An Antibody Fv against a YmaF Family Protein

The target is a YmaF family protein from Heliobacterium mobile; the chain shown may be one domain of it.

Target sequence: MSMLHTHRFSFLTNRAKNHRHRMSGFTTYKADVPGHRHVFFGSTTLSLDHVHFFTNVTGPPVRVRGGEHFHRMRGRTSFILGHSHAYNGRSQLDRDLPTIR

Starting antibody, heavy chain (HC) and light chain (LC), with residues numbered sequentially along each chain: VH: QVQLVQSGAEVKKPGASVKVSCKASGYTSTFDFISWVRQAPGQGIEWMGWILLYSGQKNYAQKVQGRVTMTTDRSTSTAYMDLRSLRSDDTAVYYCARGRLVEDKGHAYWDAMDVWGQGTTVTVSS VL: DVVMTQSPLSLPVTLGQPASISCRSSQSLVNSNGNNLLNWFQQRPGQSPRRLIYKVSSRDSGVPDRFSGSGSGTDFTLKISRVEAEDVGFYYCMQSLTMHFTFGGGTKVEIK

Predicted complex (target, then binder):
């Protein structure tokens, strides 16, 4: 019950200014309680000689068969070089990463 | 109240490494992070990076990427900054500072550097 | 990285008079919920920096109300309504919108 977990994520932003970036990383650690949410953050991959930054909160847990869960990840990146990218992705399941106390 | 206590002053030769510690006492949580900054004599403040105290997730400034390693010891609430291949222009006071990654009603932001260590003087001279 | 530009570099003031320090960022510091993530720090001679203000205008605990912050987007100001002798030192703005925090170059406040 007091064990904390994280999620890996890796997905593409929506297209803006005719390009996309990949967002990837690991969320913050949280206890698996009803309605919990994680913070996620990072820099995107380099595309057209720039990156964007992101810091946001996931949606609540979406349970799948077996009791594991993922979180939806929705928002916009930082505004760099006159644009930002919307994103609407999801985390990977919690099962593949060790917990901490 | 969180307090940050840093390791003592260091004198190094060019090409050596230095490892500065920053022990957090008092309450800490999984959303606490330690930033490292430095201040060369008579200069402003330069951010070097941060590390989440519990998970070890980290981010480095471009200027020091490749020469710095930041780590944590969760059991002692201690963060470490290891700077390698020292040059004379690495002479500075090195500070750690605590922040929190705050979540509030579906929004997140970096609440940075609200508590500071006392500083660690590192002198690099030939 | 976001570039933070402070002015003036040096600010001689008379005790009891107001002081004003400007900070400009190379991009907007507004996050997705409308907050501007701009911070102000004070460093007295021989001491560690101390945060005075976060999110443009929120004073930290124990910071005197003679310190105030204002601004939005790319232009920000720190004001000291009545400078006291203990206010001598360096002042820095810092953005925390991106995870690559960046400081302004600093402003030295001194009594003339």
């Amino acid at each position: 019950m007091s064990m904390l977990h994280t999620h890996r994520f890796s997905f593409l932003t929506n297209r803006a200014k005719n390009h996309r970036h990949r967002m990837s990383g690991f969320t913050t650690y949280k206890a698996d309680v009803p309605g919990h949410r994680h913070v996620f953050f990072g820099s995107t991959t380099l595309s057209l000689d720039h990156v964007h930054f992101f810091t946001n909160v996931t949606g609540p847990p979406v349970r799948v068969r077996g009791g594991e869960h993922f979180h939806r990840m929705r928002g916009r990146t930082s505004f760099i070089l006159g644009h930002s990218h919307a994103y609407n992705g999801r985390s990977q399941l919690d099962r593949d990463l060790p917990t901490i106390r | 109240q969180v307090q940050l206590v840093q390791s003592g002053a260091e004198v190094k030769k060019p090409g050596a490494s230095v490892k500065v510690s920053c022990k957090a006492s008092g309450y800490t949580s999984t959303f606490d992070f330690i930033s490292w900054v430095r201040q060369a004599p008579g200069q402003g403040i330069e951010w070097m990076g941060w590390i989440l105290l519990y998970s070890g997730q980290k981010n480095y400034a471009q200027k020091v990427q490749g020469r710095v390693t930041m780590t944590t010891d969760r059991s002692t609430s201690t963060a470490y900054m290891d700077l390698r291949s020292l040059r004379s222009d690495d002479t500075a006071v090195y500070y750690c500072a605590r922040g929190r990654l705050v979540e509030d009603k579906g929004h997140a932001y970096w609440d940075a550097m609200d508590v500071w260590g006392q500083g660690t003087t590192v002198t690099v001279s030939s | 990285d976001v570039v933070m530009t402070q002015s003036p570099l040096s600010l001689p003031v008379t005790l009891g008079q107001p002081a004003s320090i400007s900070c400009r960022s190379s991009q907007s510091l507004v996050n997705s919920n409308g907050n501007n993530l701009l911070n102000w720090f004070q460093q007295r001679p021989g001491q560690s920096p101390r945060r005075l203000i976060y999110k443009v205008s929120s004073r930290d605990s124990g910071v005197p109300d003679r310190f105030s912050g204002s601004g939005s987007g790319t232009d920000f100001t720190l004001k000291i309504s009545r400078v006291e002798a203990e206010d001598v030192g360096f002042y820095y703005c810092m953005q925390s919108l991106t995870m690559h925090f960046t400081f302004g170059g600093g402003t030295k406040v001194e009594i003339k």

All structures and all changes in binding described here are computed by a model that scores predicted interfaces; none has been measured.

1. The first variant carries two mutations, L101S in HC and T98S in LC. HC Leu101, in CDR-H3, lies against Val39 and Phe41 of the target, while LC Thr98, in CDR-L3, rests on target Phe53. Predicted binding is far weaker, so the starting design remains the best design so far. Ser101 still meets Val39 but no longer reaches Phe41, and LC Met99 loses its contact with Gly42. LC Ser98 keeps Phe53. A likely reason is that serine is too small and polar to replace leucine in a greasy spot, though the two mutations are not separated.

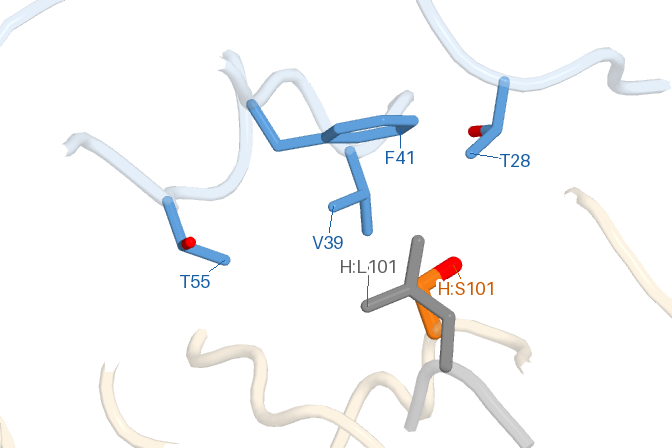
HC L101S, with the old side chain in gray, the new one in orange and target residues Thr28, Val39, Phe41 and Thr55 in blue. Only one of the repeated predictions is pictured each time, with dashes for its possible hydrogen bonds; a bond that most other predictions lack is treated as absent in the text.

2. Here a single mutation, A108V in HC, enlarges a small CDR-H3 residue. Ala108 sits against target Val39, Thr55 and Asn56. The variant has weaker predicted binding and is set aside. Val108 keeps Thr55 and Asn56 but exchanges Val39 for Val57. Since this mutation stands alone, the loss belongs to it; the extra bulk of valine probably fits less well here.

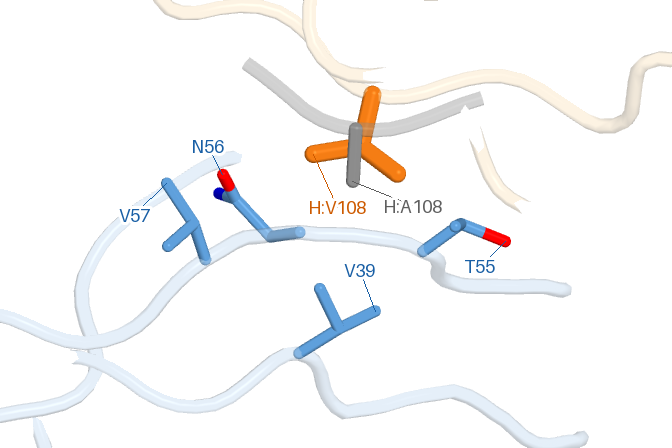
HC A108V beside target residues Val39, Thr55, Asn56 and Val57.

3. The next variant combines L101G in HC with Q27F in LC. HC Leu101 again starts on target Val39 and Phe41, and LC Gln27, in CDR-L1, only grazes Ile80. Predicted binding is far weaker, and the best design so far is unchanged. The model cannot place either new residue reliably, so no new contacts can be described. Glycine has no side chain to cover Val39 and Phe41, which may account for part of the loss.

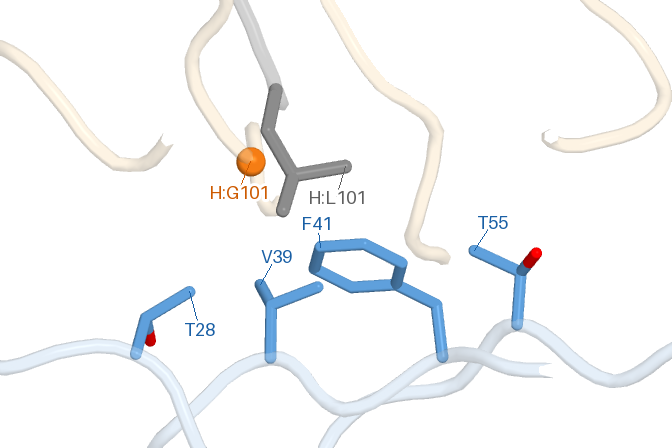
HC L101G near target residues Thr28, Val39, Phe41 and Thr55.

4. This variant pairs two HC mutations in CDR-H3, L101F and G106T. Leu101 covers target Val39 and Phe41; Gly106 lightly brushes Asn56 and Val57. Once more the predicted binding is far weaker, and neither mutation is kept. The positions of Phe101 and Thr106 are too uncertain to interpret. Phenylalanine is as greasy as leucine but larger, so size may matter at 101, although G106T could equally be at fault.

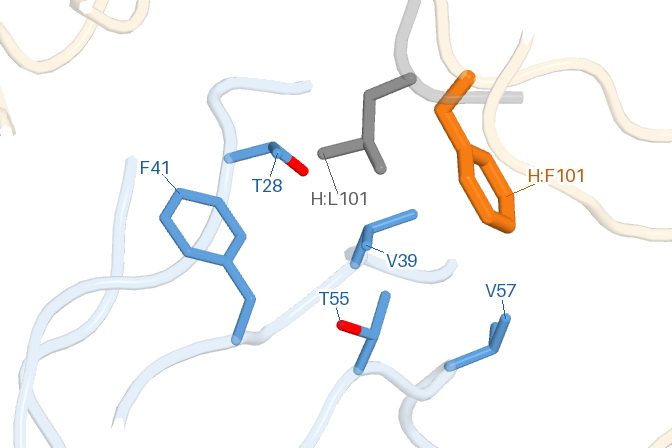
HC L101F laid onto the earlier design's pose, with target residues Thr28, Val39, Phe41, Thr55 and Val57.

5. Two mutations are made together, S55D in HC and T98S in LC. HC Ser55, in CDR-H2, touches target Tyr29, and LC Thr98 touches Phe53. Predicted binding is stronger, and both mutations are carried forward. The antibody shifts on the target. The Asp55 side chain now hydrogen-bonds to the backbone of Tyr29, HC Thr30 bonds to Lys30, HC Phe31 meets Val39, and HC Glu103 forms a salt bridge with Arg37. In exchange, HC Leu101 gives up Phe41, HC Ala108 gives up Val39 and LC Met99 gives up Gly42. The added polar and charged contacts plausibly outweigh these losses, but the credit cannot be divided between the two mutations.

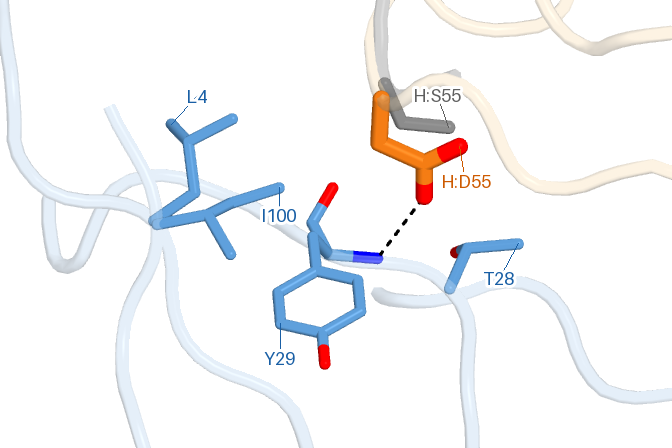
HC S55D in its new pose, with the old binder laid over it and target residues Leu4, Thr28, Tyr29 and Ile100.

6. Three mutations now meet in one variant: D55P and L101H in HC, and L97F in LC. HC Asp55 holds the backbone of target Tyr29, HC Leu101 lies on Val39, and LC Leu97 covers Phe53 and Ser78. Predicted binding is far weaker, so the best design so far stands. None of the three new residues has a dependable position. Proline cannot offer the side-chain hydrogen bond that aspartate makes, which is one possible cause among three.

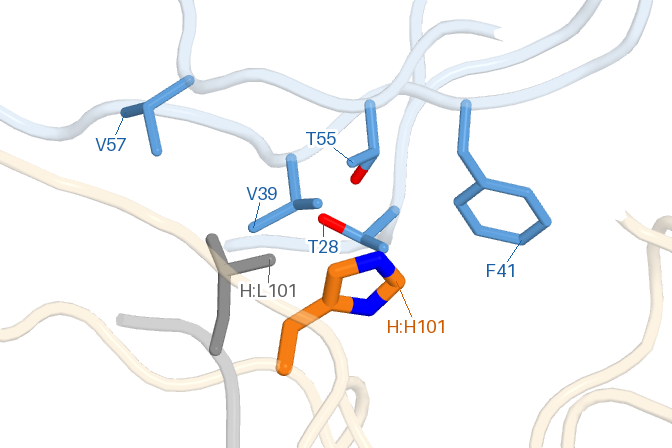
HC L101H near target residues Thr28, Val39, Phe41, Thr55 and Val57.

7. This variant has N59E in HC and V30T in LC. HC Asn59, in CDR-H2, has no steady contact with the target. LC Val30, in CDR-L1, shares a backbone hydrogen bond with target Phe79 and also lies against it. Predicted binding is weaker, and the variant is dropped. The pose moves: HC Glu59 just grazes Ser43, while LC Thr30 loses its hold on Phe79. The hydrogen bonds from HC Thr30, Asp55 and Gln57 to Lys30, Tyr29 and Thr27 also vanish, despite new contacts from HC Phe31 and Leu52. Threonine is more polar than valine and may suit Phe79 less, but N59E is not ruled out.

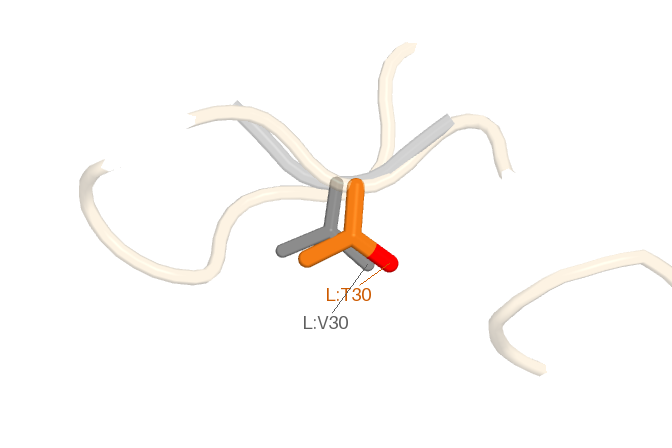
LC V30T in its new pose with the old binder laid over it; no target residue is close enough to be drawn.

8. A lone mutation, T30D in HC, alters CDR-H1, where Thr30 hydrogen-bonds to target Lys30. Predicted binding is stronger, and Asp30 joins the best design so far. It forms a salt bridge with Lys30. The opposite charges offer a simple explanation, and no other mutation competes for the credit.

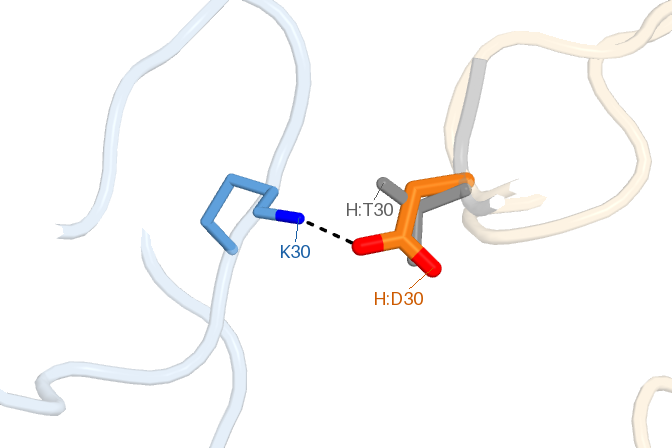
HC T30D facing target residue Lys30.

9. The next variant brings together A108M and Y109F in HC and S98Q in LC. HC Ala108 touches target Thr55, HC Tyr109 only skims it, and LC Ser98 sits on Phe53. Predicted binding is far weaker, and nothing is carried forward. Met108 moves to Asn56 and Val57, Phe109 finds no lasting contact, and LC Gln98 stays on Phe53. HC Glu103 loses both Arg37 and Val57, and the backbone of HC Gly106 loses its hydrogen bond to Asn56. The bulk of methionine may disturb this loop, as valine perhaps did, but the mutations are not isolated.

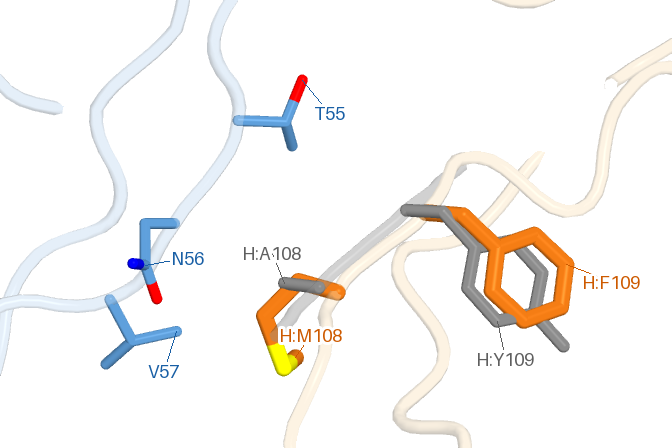
HC A108M and Y109F near target residues Thr55, Asn56 and Val57.

10. Three HC mutations are combined: Y54R, D55Y and A108G. Tyr54 covers target Leu4, Asp55 bonds to the backbone of Tyr29, and Ala108 touches Thr55. The result is far weaker predicted binding, with the best design so far retained. Arg54 has no steady partner, Tyr55 lies on Leu4 and Lys30 instead of holding Tyr29, and Gly108 merely skims Thr55 and Asn56. HC Leu52 gains Thr28, but HC Trp110 loses Val39. Exchanging an acid for tyrosine and adding arginine probably makes the surroundings of positively charged Lys30 less favorable.

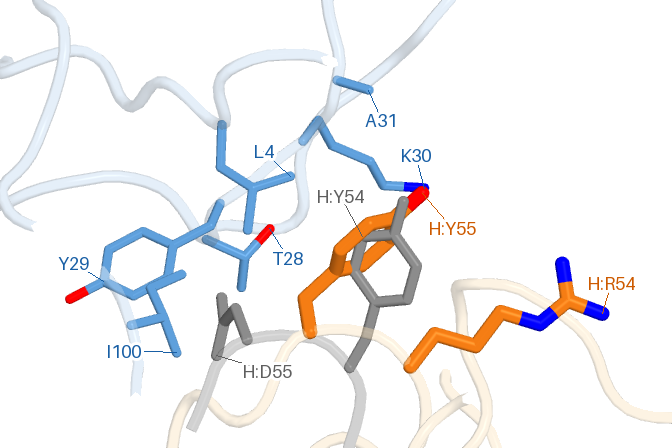
HC D55Y and Y54R among target residues Leu4, Thr28, Tyr29, Lys30, Ala31 and Ile100.

11. This variant joins L101K in HC to S32E in LC. HC Leu101 lies on target Val39, and LC Ser32, in CDR-L1, on Arg76. Predicted binding is far weaker, and both mutations are rejected. Lys101 still meets Val39, and the LC Glu32 side chain adds a hydrogen bond to the backbone of Arg76. Against that, HC Glu103 leaves Val57 and the HC Gly106 backbone releases Asn56. A charged lysine is probably a poor stand-in for leucine beside valine, even where contact survives.

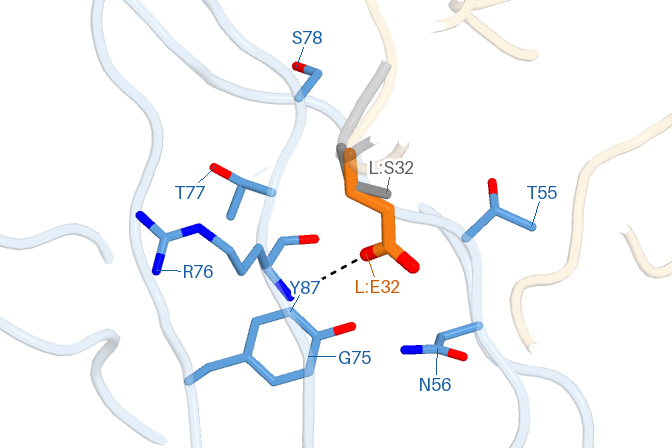
LC S32E near target residues Thr55, Asn56, Gly75, Arg76, Thr77, Ser78 and Tyr87.

12. L52F and H107N, both in HC, are tried together. Leu52 in CDR-H2 and His107 in CDR-H3 make only glancing contact, with target Thr28 and Asn56 respectively. Predicted binding is about the same, so the best design so far is kept. Phe52 covers Thr28 and Phe41, and the Asn107 side chain bonds to the backbone of Arg76. HC Phe31 reaches Val57 and the HC Ala108 backbone pairs with that of Thr55, while HC Trp110 leaves Val39. The contacts do not explain why these gains bring no net benefit.

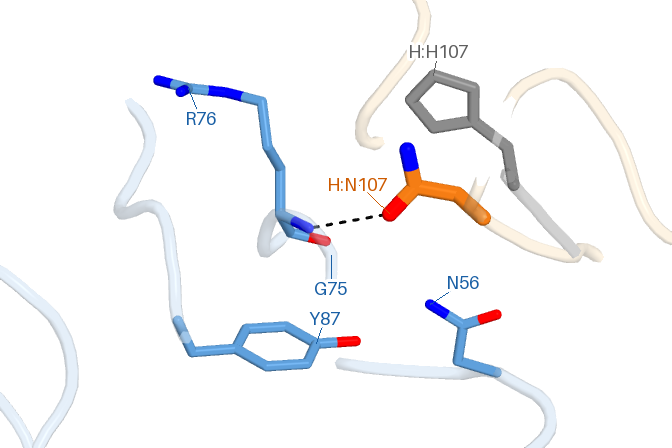
HC H107N near target residues Asn56, Gly75, Arg76 and Tyr87.

13. Here Q57T and H107N in HC accompany M99P in LC. The HC Gln57 side chain bonds to the backbone of target Thr27, HC His107 grazes Asn56, and LC Met99 lies on Phe41. Predicted binding is essentially unchanged, and the variant is not adopted. Thr57 gives up its bond to Thr27 for contact with Thr28 and Phe41. Asn107 bonds to Asn56 and to the backbone of Arg76, and LC Pro99 stays on Phe41. HC Leu52 and Ala108 gain contacts with Thr28 and Thr55, while HC Trp110 loses Val39. Gains and losses may simply cancel.

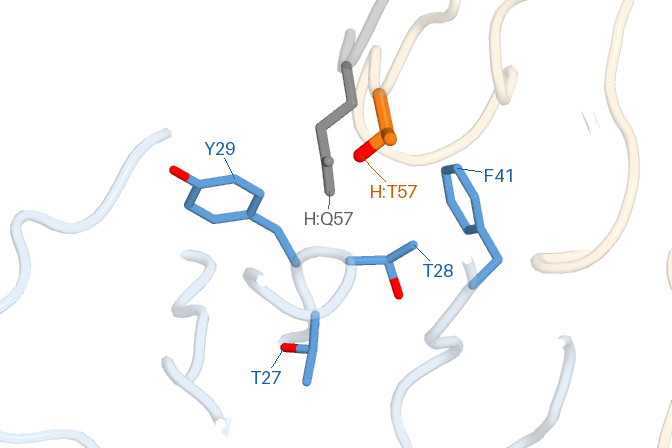
HC Q57T near target residues Thr27, Thr28, Tyr29 and Phe41.

14. The next three mutations are Q57R and W110F in HC and M99P in LC. HC Gln57 holds the backbone of target Thr27, HC Trp110 covers Val39, Phe41 and Thr55, and LC Met99 lies on Phe41. Predicted binding is far weaker, and the variant is discarded. Arg57 bonds to the backbones of Phe26 and Thr27, but Phe110 keeps only Phe41 and LC Pro99 moves to Phe53. The HC Asp30 salt bridge and the HC Asp55 hydrogen bond both disappear. Phenylalanine has a smaller aromatic surface than tryptophan, a possible contributor that this variant cannot isolate.

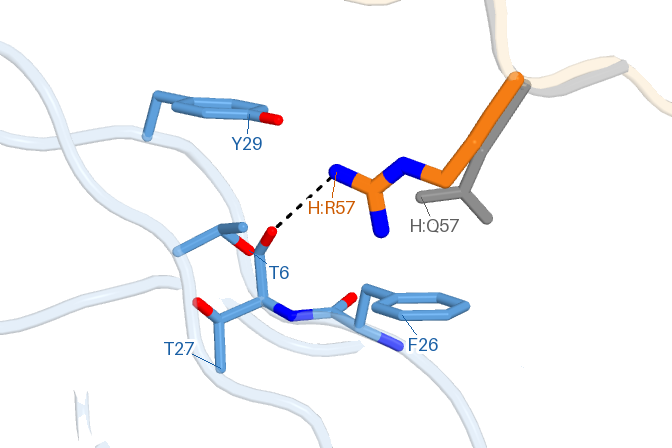
HC Q57R in its new pose, with the old binder laid over it and target residues Thr6, Phe26, Thr27 and Tyr29.

15. E103F in HC is combined with S32L in LC. HC Glu103 forms a salt bridge with target Arg37 and touches Val57, while LC Ser32 lies on Arg76. Predicted binding is far weaker, leaving the best design so far in place. Phe103 meets Val39 and Val57, and LC Leu32 remains on Arg76. Phenylalanine has no charge to pair with Arg37, which probably costs something, though S32L may contribute.

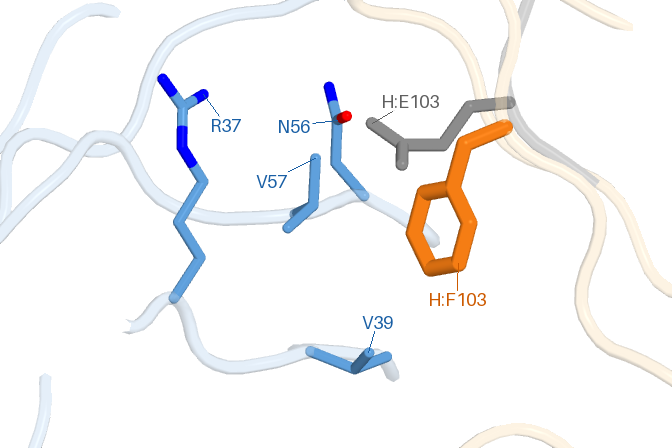
HC E103F near target residues Arg37, Val39, Asn56 and Val57.

16. L52F and Y54D in HC are joined by N31D in LC. HC Leu52 grazes target Thr28, HC Tyr54 covers Leu4, and LC Asn31 skims Thr77, Ser78 and Phe79. Predicted binding is weaker, and none of the three is kept. Phe52 settles on Thr28, Asp54 forms a salt bridge with Lys30, and LC Asp31 still only skims Ser78 and Phe79. With HC Asp30 already paired to Lys30, a second acid may add too little to repay the lost tyrosine contact.

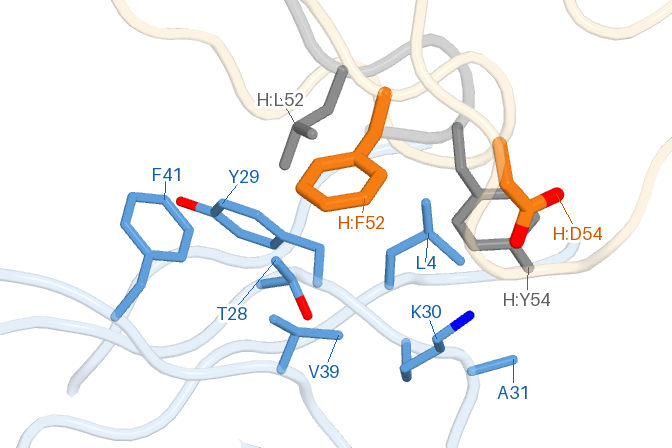
HC Y54D and L52F near target residues Leu4, Thr28, Tyr29, Lys30, Ala31, Val39 and Phe41.

17. L52F and H107N return in HC, now with S32G in LC. HC Leu52 and His107 make their slight contacts with target Thr28 and Asn56, and LC Ser32 lies on Arg76. Predicted binding is stronger, and all three mutations are carried forward. Phe52 covers Thr28 and Phe41, Asn107 bonds to Asn56 and the backbone of Arg76, and the LC Gly32 backbone pairs with that of Thr77. HC Phe31, Gln57 and Ala108 also gain contacts, while HC Trp110 loses Val39. The same HC pair without S32G left predicted binding about level, so glycine probably helps in this setting, perhaps through its backbone bond.

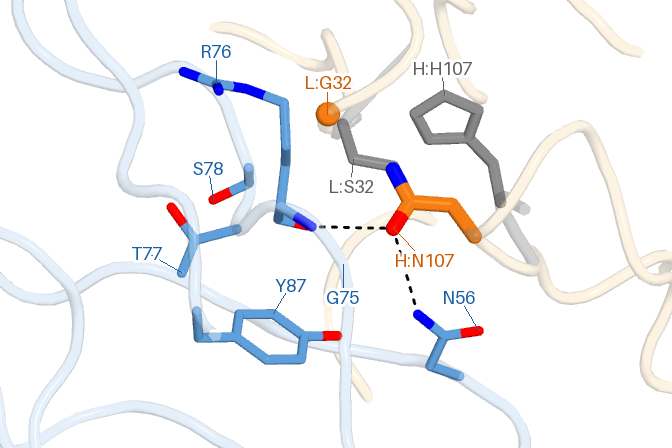
LC S32G and HC H107N near target residues Asn56, Gly75, Arg76, Thr77, Ser78 and Tyr87.

18. One mutation, S98F in LC, places an aromatic ring where Ser98 touches target Phe53. Predicted binding is about the same, and serine is retained. Phe98 also lies on Phe53. The contacts show no clear reason why the larger ring brings no advantage.

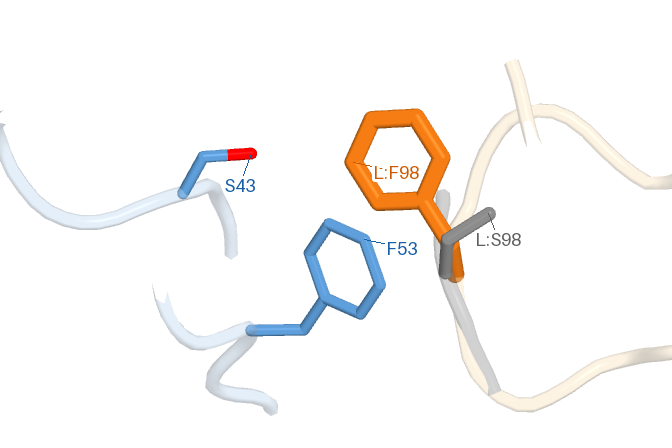
LC S98F near target residues Ser43 and Phe53.

The overall best is the variant of paragraph 17, with far stronger predicted binding than the starting design. It carries T30D, L52F, S55D and H107N in HC, and S32G and T98S in LC.

Final antibody, HC and LC: VH: QVQLVQSGAEVKKPGASVKVSCKASGYTSDFDFISWVRQAPGQGIEWMGWIFLYDGQKNYAQKVQGRVTMTTDRSTSTAYMDLRSLRSDDTAVYYCARGRLVEDKGNAYWDAMDVWGQGTTVTVSS VL: DVVMTQSPLSLPVTLGQPASISCRSSQSLVNGNGNNLLNWFQQRPGQSPRRLIYKVSSRDSGVPDRFSGSGSGTDFTLKISRVEAEDVGFYYCMQSLSMHFTFGGGTKVEIK

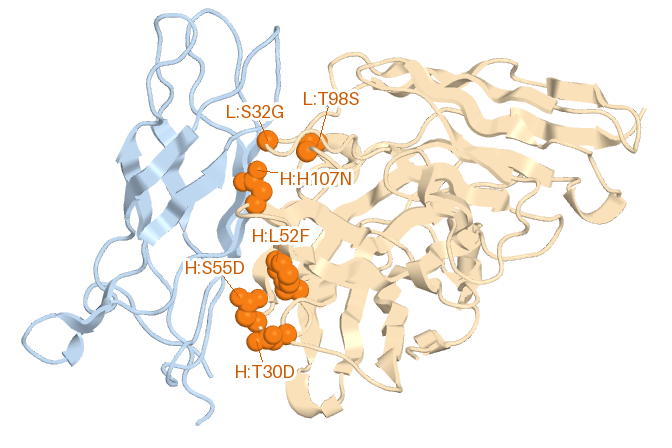
The whole final complex, with the target in pale blue, the binder in pale orange and the side chains that differ from the start as orange spheres.

What does this target want from a binder? The predictions favor acidic side chains on HC near target Lys30 and Tyr29. Asp30 has the clearest support, having been tested alone; Asp55 arrived with a second mutation, and variants replacing it with proline or tyrosine fared far worse in mixed company. Glu103 appears valuable opposite Arg37.

Beside Val39, HC 101 should probably stay leucine: serine, glycine, phenylalanine, histidine and lysine all appeared in far weaker variants, though never alone. HC 108 favors alanine. Valine alone weakened predicted binding, and methionine and glycine appeared only in poor combinations. Aromatic residues at HC 50, 52 and 110 cover Phe41; Trp50 was never varied, and Phe52 helped only in certain company.

Asn107 in HC makes good polar contacts, but its own effect is unproven. At LC 32, glycine is favored over serine in the final setting, while glutamate and leucine came with large losses. LC 98 is forgiving, since serine and phenylalanine score alike on Phe53. Above all, the predictions advise against adding bulk at HC 108, removing leucine at HC 101, or giving up the acids that face Lys30 and Arg37.